Target: an NAD-dependent epimerase/dehydratase family protein from bacteria, possibly one domain of it: MGKQALIVGATGIVGTSLAEHLLTRGWEVSGLSRRPSDAIKGLVPIAADLLDPSGLRAALERVRPTHLFFATWSRHPTEAENIRVNGAILRNLLDVLRPKESIEHFALVTGLKHYIGPFEA
Starting nanobody, with residues numbered sequentially along the chain: QVQLQESGGGLVQAGGSLRLSCAASGRLFFIYNMGWYRQAPGKERELVATIKFNGRIKYADSVRGRFTIARDNAKNTVYLQMNSLNPEDTAVYYCNAEVPNLGGPGILDYWGQGTQVTVSS

Backbone model:
Amino acid sequence: MGKQALIVGATGIVGTSLAEHLLTRGWEVSGLSRRPSDAIKGLVPIAADLLDPSGLRAALERVRPTHLFFATWSRHPTEAENIRVNGAILRNLLDVLRPKESIEHFALVTGLKHYIGPFEA
Amino acid sequence: QVQLQESGGGLVQAGGSLRLSCAASGRLFFIYNMGWYRQAPGKERELVATIKFNGRIKYADSVRGRFTIARDNAKNTVYLQMNSLNPEDTAVYYCNAEVPNLGGPGILDYWGQGTQVTVSS
């Protein structure tokens, strides 16, 4: 089984950089966002609202990632709301993806200081 | 941001059993890889068992077949069932929670304060 990444937030600066890096390393890469971009050659765009569980299930029906990268932290007026909303997003994602039994690695992505070496071994 | 509290330690005779519990705070428990470690007097802390966010389990060779790790995401709790205890299992047992974070600051790992397990002959 080859390496298949699903990047949540692939249209942001960090997500774009990660996607480009993985593609140059020969990975299959899908990018999930509400409004995907076609700016990254080779990236498979997936459009879905992260707070819509049924829409996520439909959009990810044929996606079986080995690696899940969460590169989008939604910002809100309070830290409690940040945790609540991003927690809901993560739960929706994992409820769809965990039953597929394909994910070997999950990581939060807040920058690219130290790239994905451990995940490539 | 994650607080961990161990319980269930104590004094037990060789051949006996104990069940350790680790209660975790926070709404994001389900994304963490959880683990149990132990440290005997004069020795380095060593891995006992881990259970990843996806349910994948790993045991140290010295405890395989005798100890069982399990997690309950609904209760934010991880357990260590310890059977067939021998005096070499005497140690302080620590709960650990961790998630990879690529390239930036974030929640990398958290440790509990530990619970003493003493196995007498």

Every structure and every outcome below is the output of a prediction model, and none has been tested at the bench.

The first round combines I31V in CDR1 with V99A and G103W in CDR3. In the starting design, which is the first template, Ile31 packs against target Leu90 and Phe106, and Val99 against target Phe106 and Leu108. Gly103 only brushes target residues from Thr110 to His114. The triple variant is far inferior by the score, and the template stays as it is. The model cannot place the variant reliably, so there are no new contacts to read. Two hydrophobic side chains shrink while a bulky one arrives at a glycine, and either change could be responsible.

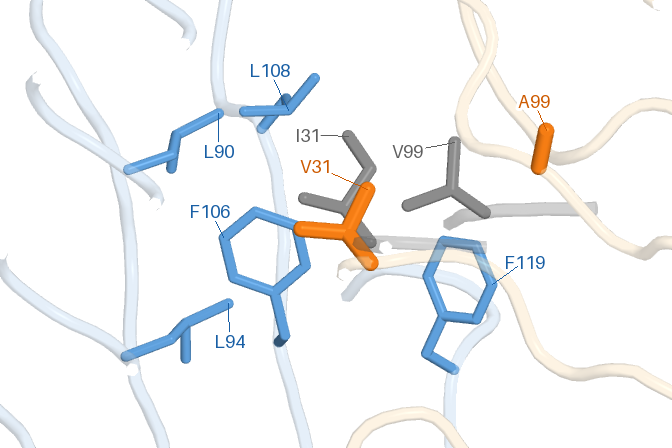
Close-up of I31V and V99A, with the old side chains gray, the new ones orange and target residues Leu90, Leu94, Phe106, Leu108 and Phe119 blue. Throughout, dashed lines are the polar contacts of just the one model drawn; the text follows the consensus of the predictions, so the two can differ.

The next round pairs R56G in CDR2 with G103S in CDR3. Arg56 lies at the edge of the interface, lightly touching target Ile103 and Glu104, and Gly103 makes only the slight contacts already described. Predicted affinity falls sharply, and the template is kept. This variant also lacks a dependable pose. R56G removes a positive charge close to an acidic target residue, which may matter, but the pair does not show which replacement does the harm.

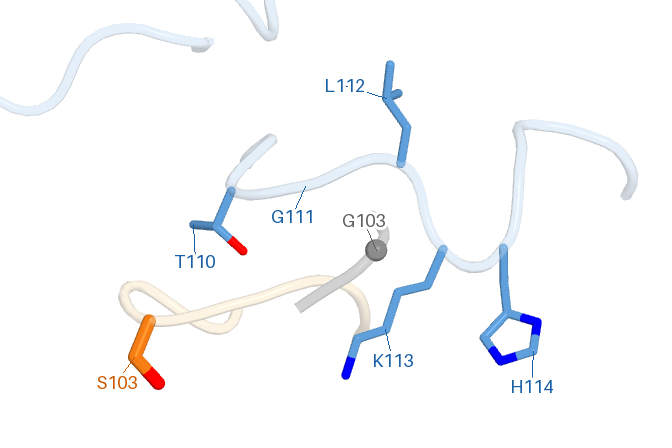
Close-up of G103S, the variant laid onto the earlier design's pose, with target residues Thr110, Gly111, Leu112, Lys113 and His114.

F53G stands alone in its round. Phe53, in CDR2, packs against target Leu94, Ile103, His105 and Phe106. Without it, the modelled interaction becomes much weaker, and the template does not change. No trustworthy pose remains. The likely reason is simple: glycine has no side chain with which to replace the aromatic ring's broad hydrophobic contact.

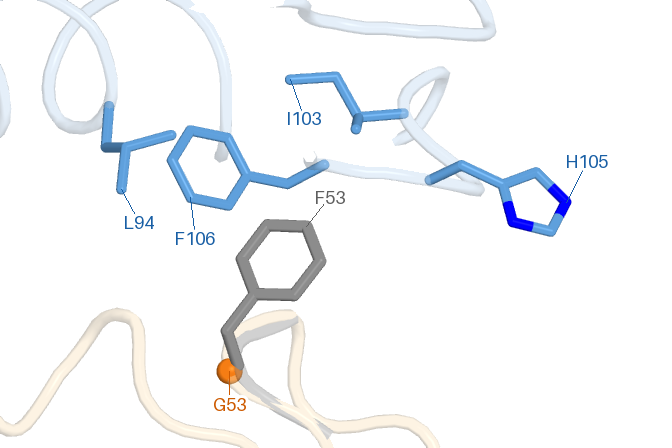
Close-up of F53G, the variant laid onto the earlier design's pose, with target residues Leu94, Ile103, His105 and Phe106.

P100E is a single replacement in CDR3. Pro100 packs against target Ala107 and Phe119, and its backbone pairs with that of target Leu108. The variant is a better predicted binder and becomes the template. Glu100 keeps the backbone pairing and the contact with Ala107 but loses Phe119. Elsewhere, binder Tyr32 now packs on target Ile116, while binder Asn101 gives up its hydrogen bond to target Thr110. These mixed changes do not clearly explain the gain.

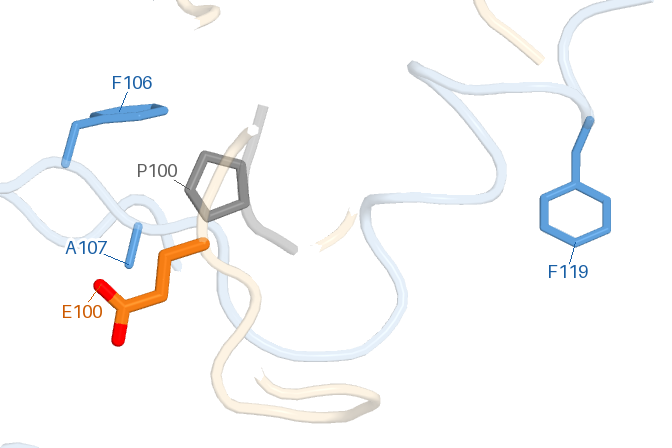
Close-up of P100E, with target residues Phe106, Ala107 and Phe119.

The following round tries F53S on the new template, where Phe53 still packs against target Leu94, Ile103, His105 and Phe106. The result is far inferior by the score, and P100E remains the template. The model again finds no pose it can trust. Serine is small and polar, so it probably cannot fill the space left by phenylalanine or satisfy the hydrophobic residues there.

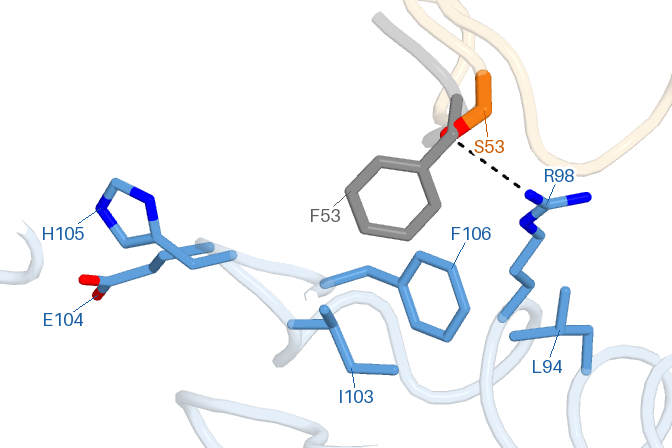
Close-up of F53S, with target residues Leu94, Arg98, Ile103, Glu104, His105 and Phe106.

Three replacements come together next: R56K in CDR2, and L102F and Y110L in CDR3. Arg56 grazes target Glu104, and Tyr110 grazes target Gly117 and Pro118. Leu102 is more deeply engaged, packing on target Phe69, Ala107 and Val109 while its backbone pairs with Leu108. Predicted affinity is essentially unchanged, and the template stays. Phe102 packs on target Leu18 and Phe69 and pairs through its backbone with Leu108 and Thr110, whereas Lys56 and Leu110 have no lasting contact. Asn101 regains its bond to Thr110, and Tyr32 loses Ile116. Gains and losses may simply offset each other.

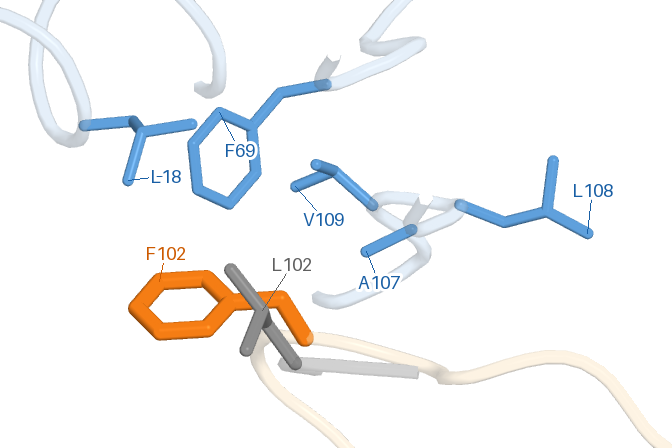
Close-up of L102F, with target residues Leu18, Phe69, Ala107, Leu108 and Val109.

G103S now appears by itself. Gly103 does little more than graze target Thr110. The score hardly moves, and the template is retained. Ser103 packs on target Val109, and its side chain hydrogen-bonds to the backbone of Thr110. These additions bring no predicted benefit, perhaps because a small polar contact adds little here.

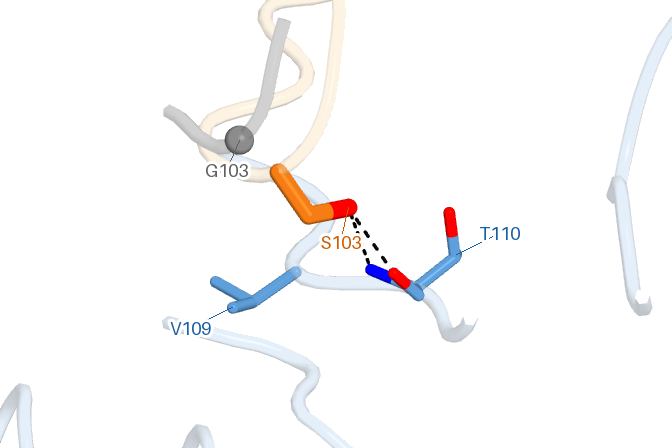
Close-up of G103S, with target residues Val109 and Thr110.

Another triple joins R27K in CDR1 to L102P and G103R in CDR3. Arg27 packs on target Ile83, Leu102 holds the hydrophobic and backbone contacts described above, and Gly103 grazes Thr110. This is a much poorer predicted binder, so the template stands. No reliable pose is found. Proline restricts the backbone and may upset the pairing at position 102, though the other two replacements cannot be excluded.

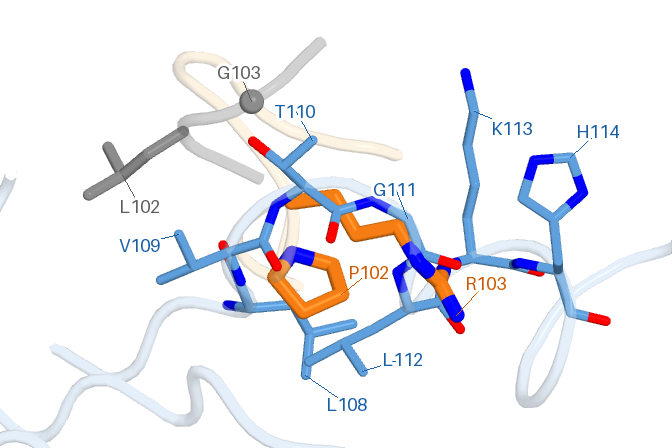
Close-up of L102P and G103R, the variant laid onto the earlier design's pose, with target residues Leu108, Val109, Thr110, Gly111, Leu112, Lys113 and His114.

In the next round, F30P in CDR1 accompanies L102F in CDR3. Phe30 packs on target Leu90, Arg91 and Leu94, and Leu102 on Phe69, Ala107 and Val109. The modelled interaction gets weaker, and the template is unchanged. The pose shifts. Pro30 only skims target Arg91, Leu94 and Arg98, while Phe102 reaches Leu18, Val109, Tyr115 and Phe119 and keeps its pairing with Leu108. Arg27 and Tyr32 lose their contacts with Ile83 and Ile116. Reduced hydrophobic contact at position 30 is a plausible cause, but the effects are not separated.

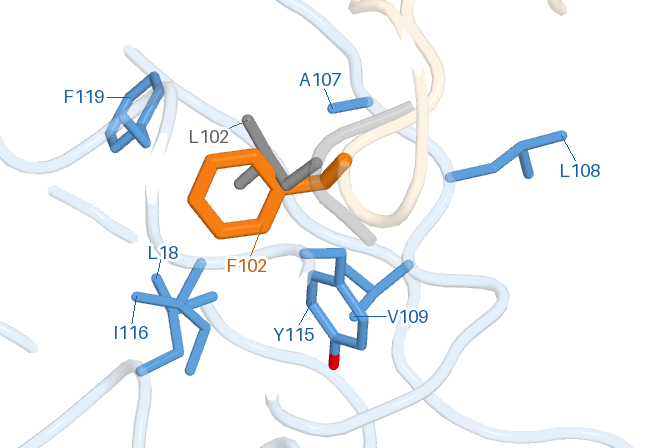
Close-up of L102F, with target residues Leu18, Ala107, Leu108, Val109, Tyr115, Ile116 and Phe119.

L28F and F30W in CDR1 are then combined with F53R in CDR2. Leu28 packs on target Ile116, Phe30 on Leu90, Arg91 and Leu94, and Phe53 on its usual patch of Leu94, Ile103, His105 and Phe106. The variant is inferior by the score and is not carried forward. In a shifted pose, Phe28 takes over contacts with Leu90, Arg91 and Leu94, and Trp30 packs on Leu94 and Arg98. Arg53 packs on Glu104, His105 and Phe106 and bonds to the backbone of Glu104. Binder Arg27 gains a salt bridge with target Asp95, but Lys52 loses its hydrogen bond to the backbone of Glu104. A charged side chain may suit the hydrophobic part of the Phe53 site poorly.

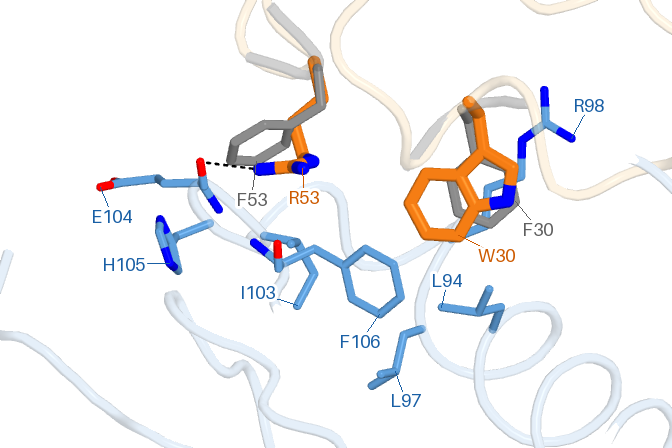
Close-up of F53R and F30W, the old binder laid onto the new pose, with target residues Leu94, Leu97, Arg98, Ile103, Glu104, His105 and Phe106.

The round that follows joins I31V in CDR1 to F53Y and N54E in CDR2. Ile31 packs on target Leu90, Phe106 and Ile116, Phe53 on its hydrophobic patch, and the Asn54 side chain hydrogen-bonds to the backbone of Ile103. Predicted affinity falls by a large margin, leaving the template in place. The model offers no convincing pose. N54E puts a negative charge near target Glu104, a possible source of repulsion, but the three replacements are not resolved.

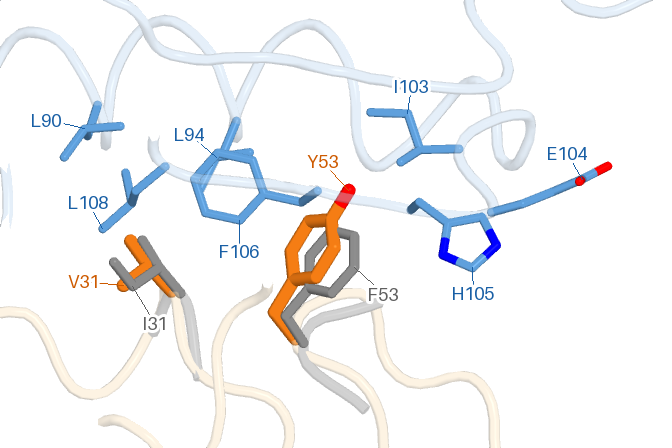
Close-up of F53Y and I31V, with target residues Leu90, Leu94, Ile103, Glu104, His105, Phe106 and Leu108.

E100F returns to CDR3 alone. Glu100 packs on target Ala107 and pairs through its backbone with Leu108. The outcome is level with the template, which is kept. Phe100 preserves both interactions and adds target Phe119. Arg56 forms a salt bridge with Glu104 and Asn101 bonds to Thr110, while Tyr32 leaves Ile116. The larger aromatic surface is tolerated, but the extra contacts do not translate into a better prediction.

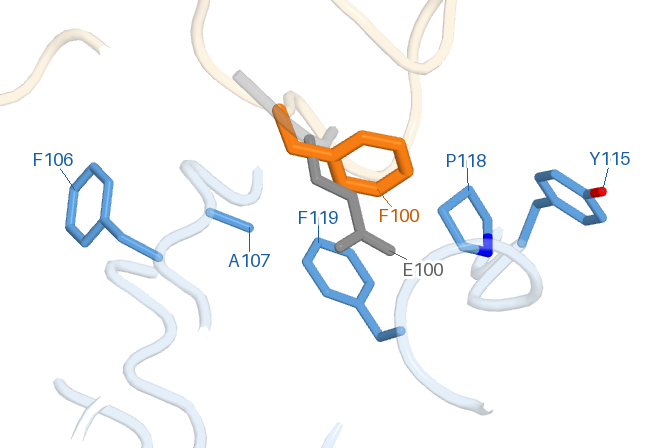
Close-up of E100F, with target residues Phe106, Ala107, Tyr115, Pro118 and Phe119.

Three CDR1 replacements come next: R27A, L28F and F30V. Arg27 packs on target Ile83, Leu28 on Ile116, and Phe30 on Leu90, Arg91 and Leu94. The combination is superior by the score and becomes the template. Ala27 keeps Ile83, Val30 keeps Arg91 and Leu94, and Phe28 now packs on Trp73, Ile83, Asn86, Gly87 and Leu90. Ile31 also gains Leu108, while Tyr32 loses Ile116. The wider aromatic contact from Phe28 may help, although the credit belongs to the set.

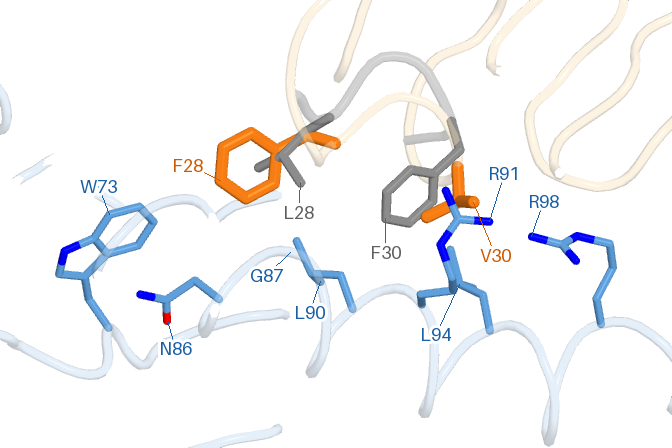
Close-up of L28F and F30V, with target residues Trp73, Asn86, Gly87, Leu90, Arg91, Leu94 and Arg98.

G55E in CDR2 and N101S in CDR3 are made together on that template. Gly55 has no lasting target contact, and Asn101 hydrogen-bonds to target Thr110. The pair is a better predicted binder and is carried forward as the template. Glu55 packs on Arg98, where opposite charges plausibly help. Ser101 only skims Leu108 and Thr110, so the lost hydrogen bond is evidently affordable in this combination.

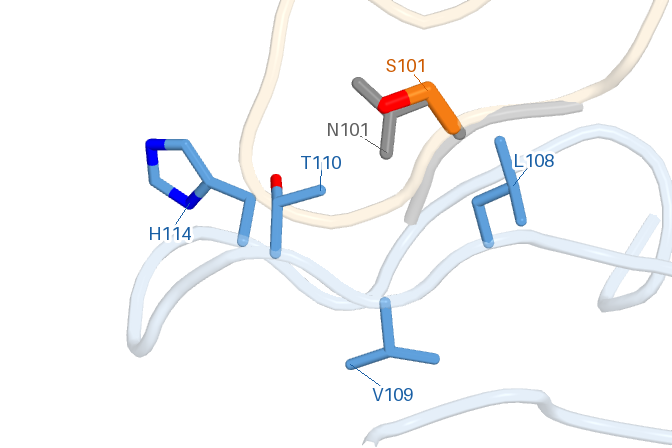
Close-up of N101S, with target residues Leu108, Val109, Thr110 and His114.

E55G, E100P and G103F form the next set. Glu55 packs on target Arg98, Glu100 packs on Ala107 and Pro118 and pairs with the Leu108 backbone, and Gly103 lightly touches Thr110, Gly111, Lys113 and His114. The modelled interaction becomes far weaker, and the template holds. The pose shifts: Gly55 and Phe103 make no lasting contact, and Pro100 packs on Phe106 and Leu108 without the backbone pairing. Lys52 also loses its bond to the Glu104 backbone, and Leu102 loses Ala107. Removing the negative charge near Arg98 may contribute, but the set does not isolate it.

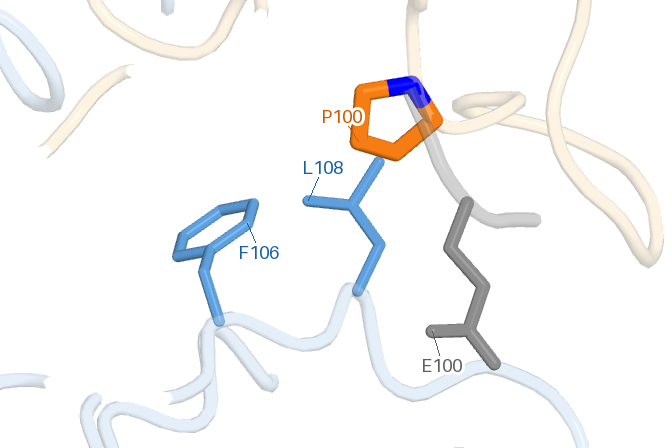
Close-up of E100P, the old binder laid onto the new pose, with target residues Phe106 and Leu108.

K52V is tested singly in CDR2. The Lys52 side chain hydrogen-bonds to the backbone of target Glu104. The variant is a far poorer predicted binder, so Lys52 stays in the template. Val52 has no steady target contact. Glu100 gains packing and a hydrogen bond with His105, but Phe53 loses His105 and framework Asn73 loses its backbone hydrogen bond to Arg91. Valine's side chain can neither form the lost hydrogen bond nor supply a positive charge near Glu104, a likely reason for the drop.

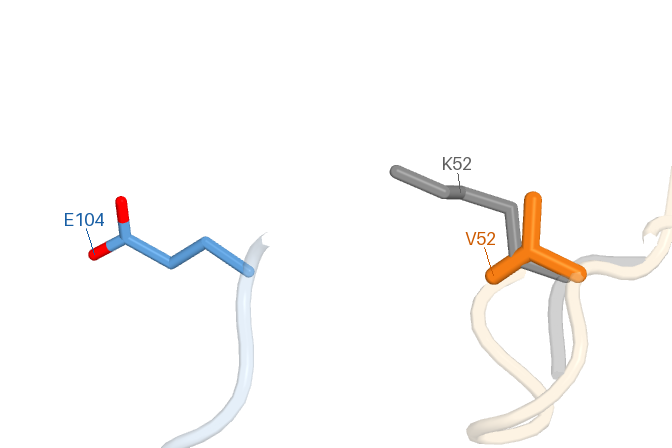
Close-up of K52V, with target residue Glu104.

V30W in CDR1, R56K in CDR2 and S101K in CDR3 are then introduced together. Val30 packs on target Leu90, Arg91 and Leu94, Arg56 brushes Glu101 and Glu104, and Ser101 brushes Leu108 and Thr110. By the score this variant is far inferior, and the template is retained. Trp30 packs on Gly87 and Arg91 but misses both leucines, Lys56 has no steady contact, and Lys101 packs on Thr110. Asn73 loses its bond to Arg91. Tryptophan may be too large for the site occupied by valine, but the combination leaves this open.

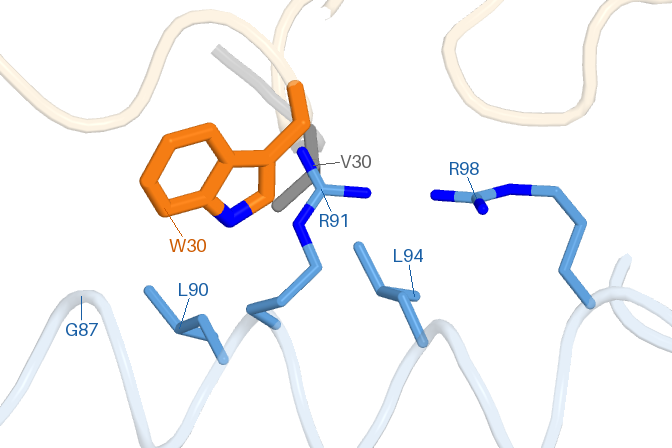
Close-up of V30W, with target residues Gly87, Leu90, Arg91, Leu94 and Arg98.

N54Q changes one CDR2 residue. The Asn54 side chain hydrogen-bonds to the backbone of target Ile103. Predicted affinity drops steeply, and the template keeps Asn54. Gln54 merely skims Arg98, Ile103 and Glu104. Glu100 gains a hydrogen bond to His105, but Lys52 loses its bond to Glu104, Phe53 loses His105 and Glu55 loses Arg98. Glutamine carries the same amide on a longer side chain, so the added length probably disturbs this site.

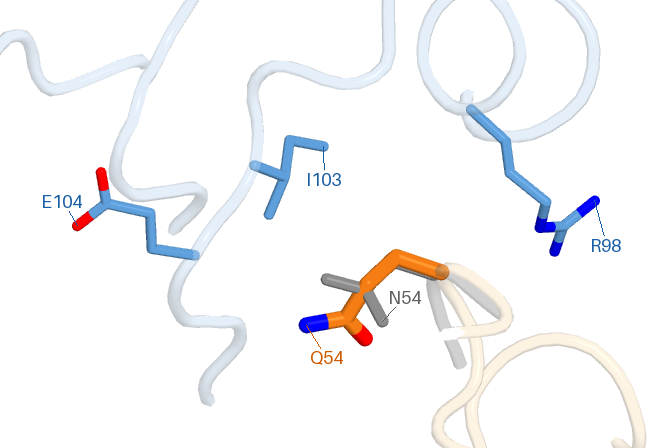
Close-up of N54Q, with target residues Arg98, Ile103 and Glu104.

The overall best is the design that adds G55E and N101S to P100E, R27A, L28F and F30V, and its predicted binding is far better than that of the starting nanobody: QVQLQESGGGLVQAGGSLRLSCAASGAFFVIYNMGWYRQAPGKERELVATIKFNERIKYADSVRGRFTIARDNAKNTVYLQMNSLNPEDTAVYYCNAEVESLGGPGILDYWGQGTQVTVSS

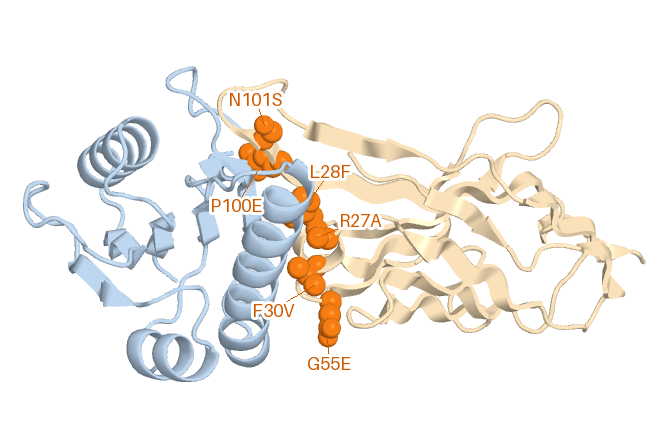
The whole final complex, with the target pale blue, the binder pale orange and the side chains that differ from the start shown as orange spheres.

The predictions favor a binder that covers the target's hydrophobic patch and also meets its exposed backbone. Position 53 calls for phenylalanine: glycine and serine each fail badly in the model on their own, while arginine and tyrosine appear only in losing combinations. Lys52 and Asn54 are best kept, since their side chains bond to the backbones of Glu104 and Ile103, and single replacements at either position are costly. In CDR1, Phe28 and Val30 work as part of a favorable set with Ala27, facing a surface that includes Leu90 and Leu94. Proline and tryptophan at position 30 occur only in weaker combinations. Ile31 and Val99 add hydrophobic contact around Phe106, though their own contributions are not isolated.

In CDR3, position 102 needs a hydrophobic side chain that preserves the backbone pairing with Leu108. Leucine serves well, phenylalanine gives mixed results, and proline is a risk. At position 100, glutamate is preferred to the original proline, and phenylalanine matches glutamate in the one background tried. Glu55 is a reasonable partner for Arg98, with its benefit shared with N101S. Position 103 tolerates serine without gain, while larger residues there appear only in failing sets. The main things to avoid are losing the Phe53 ring, disturbing the Lys52 and Asn54 hydrogen bonds, and assuming that an added contact will improve predicted affinity.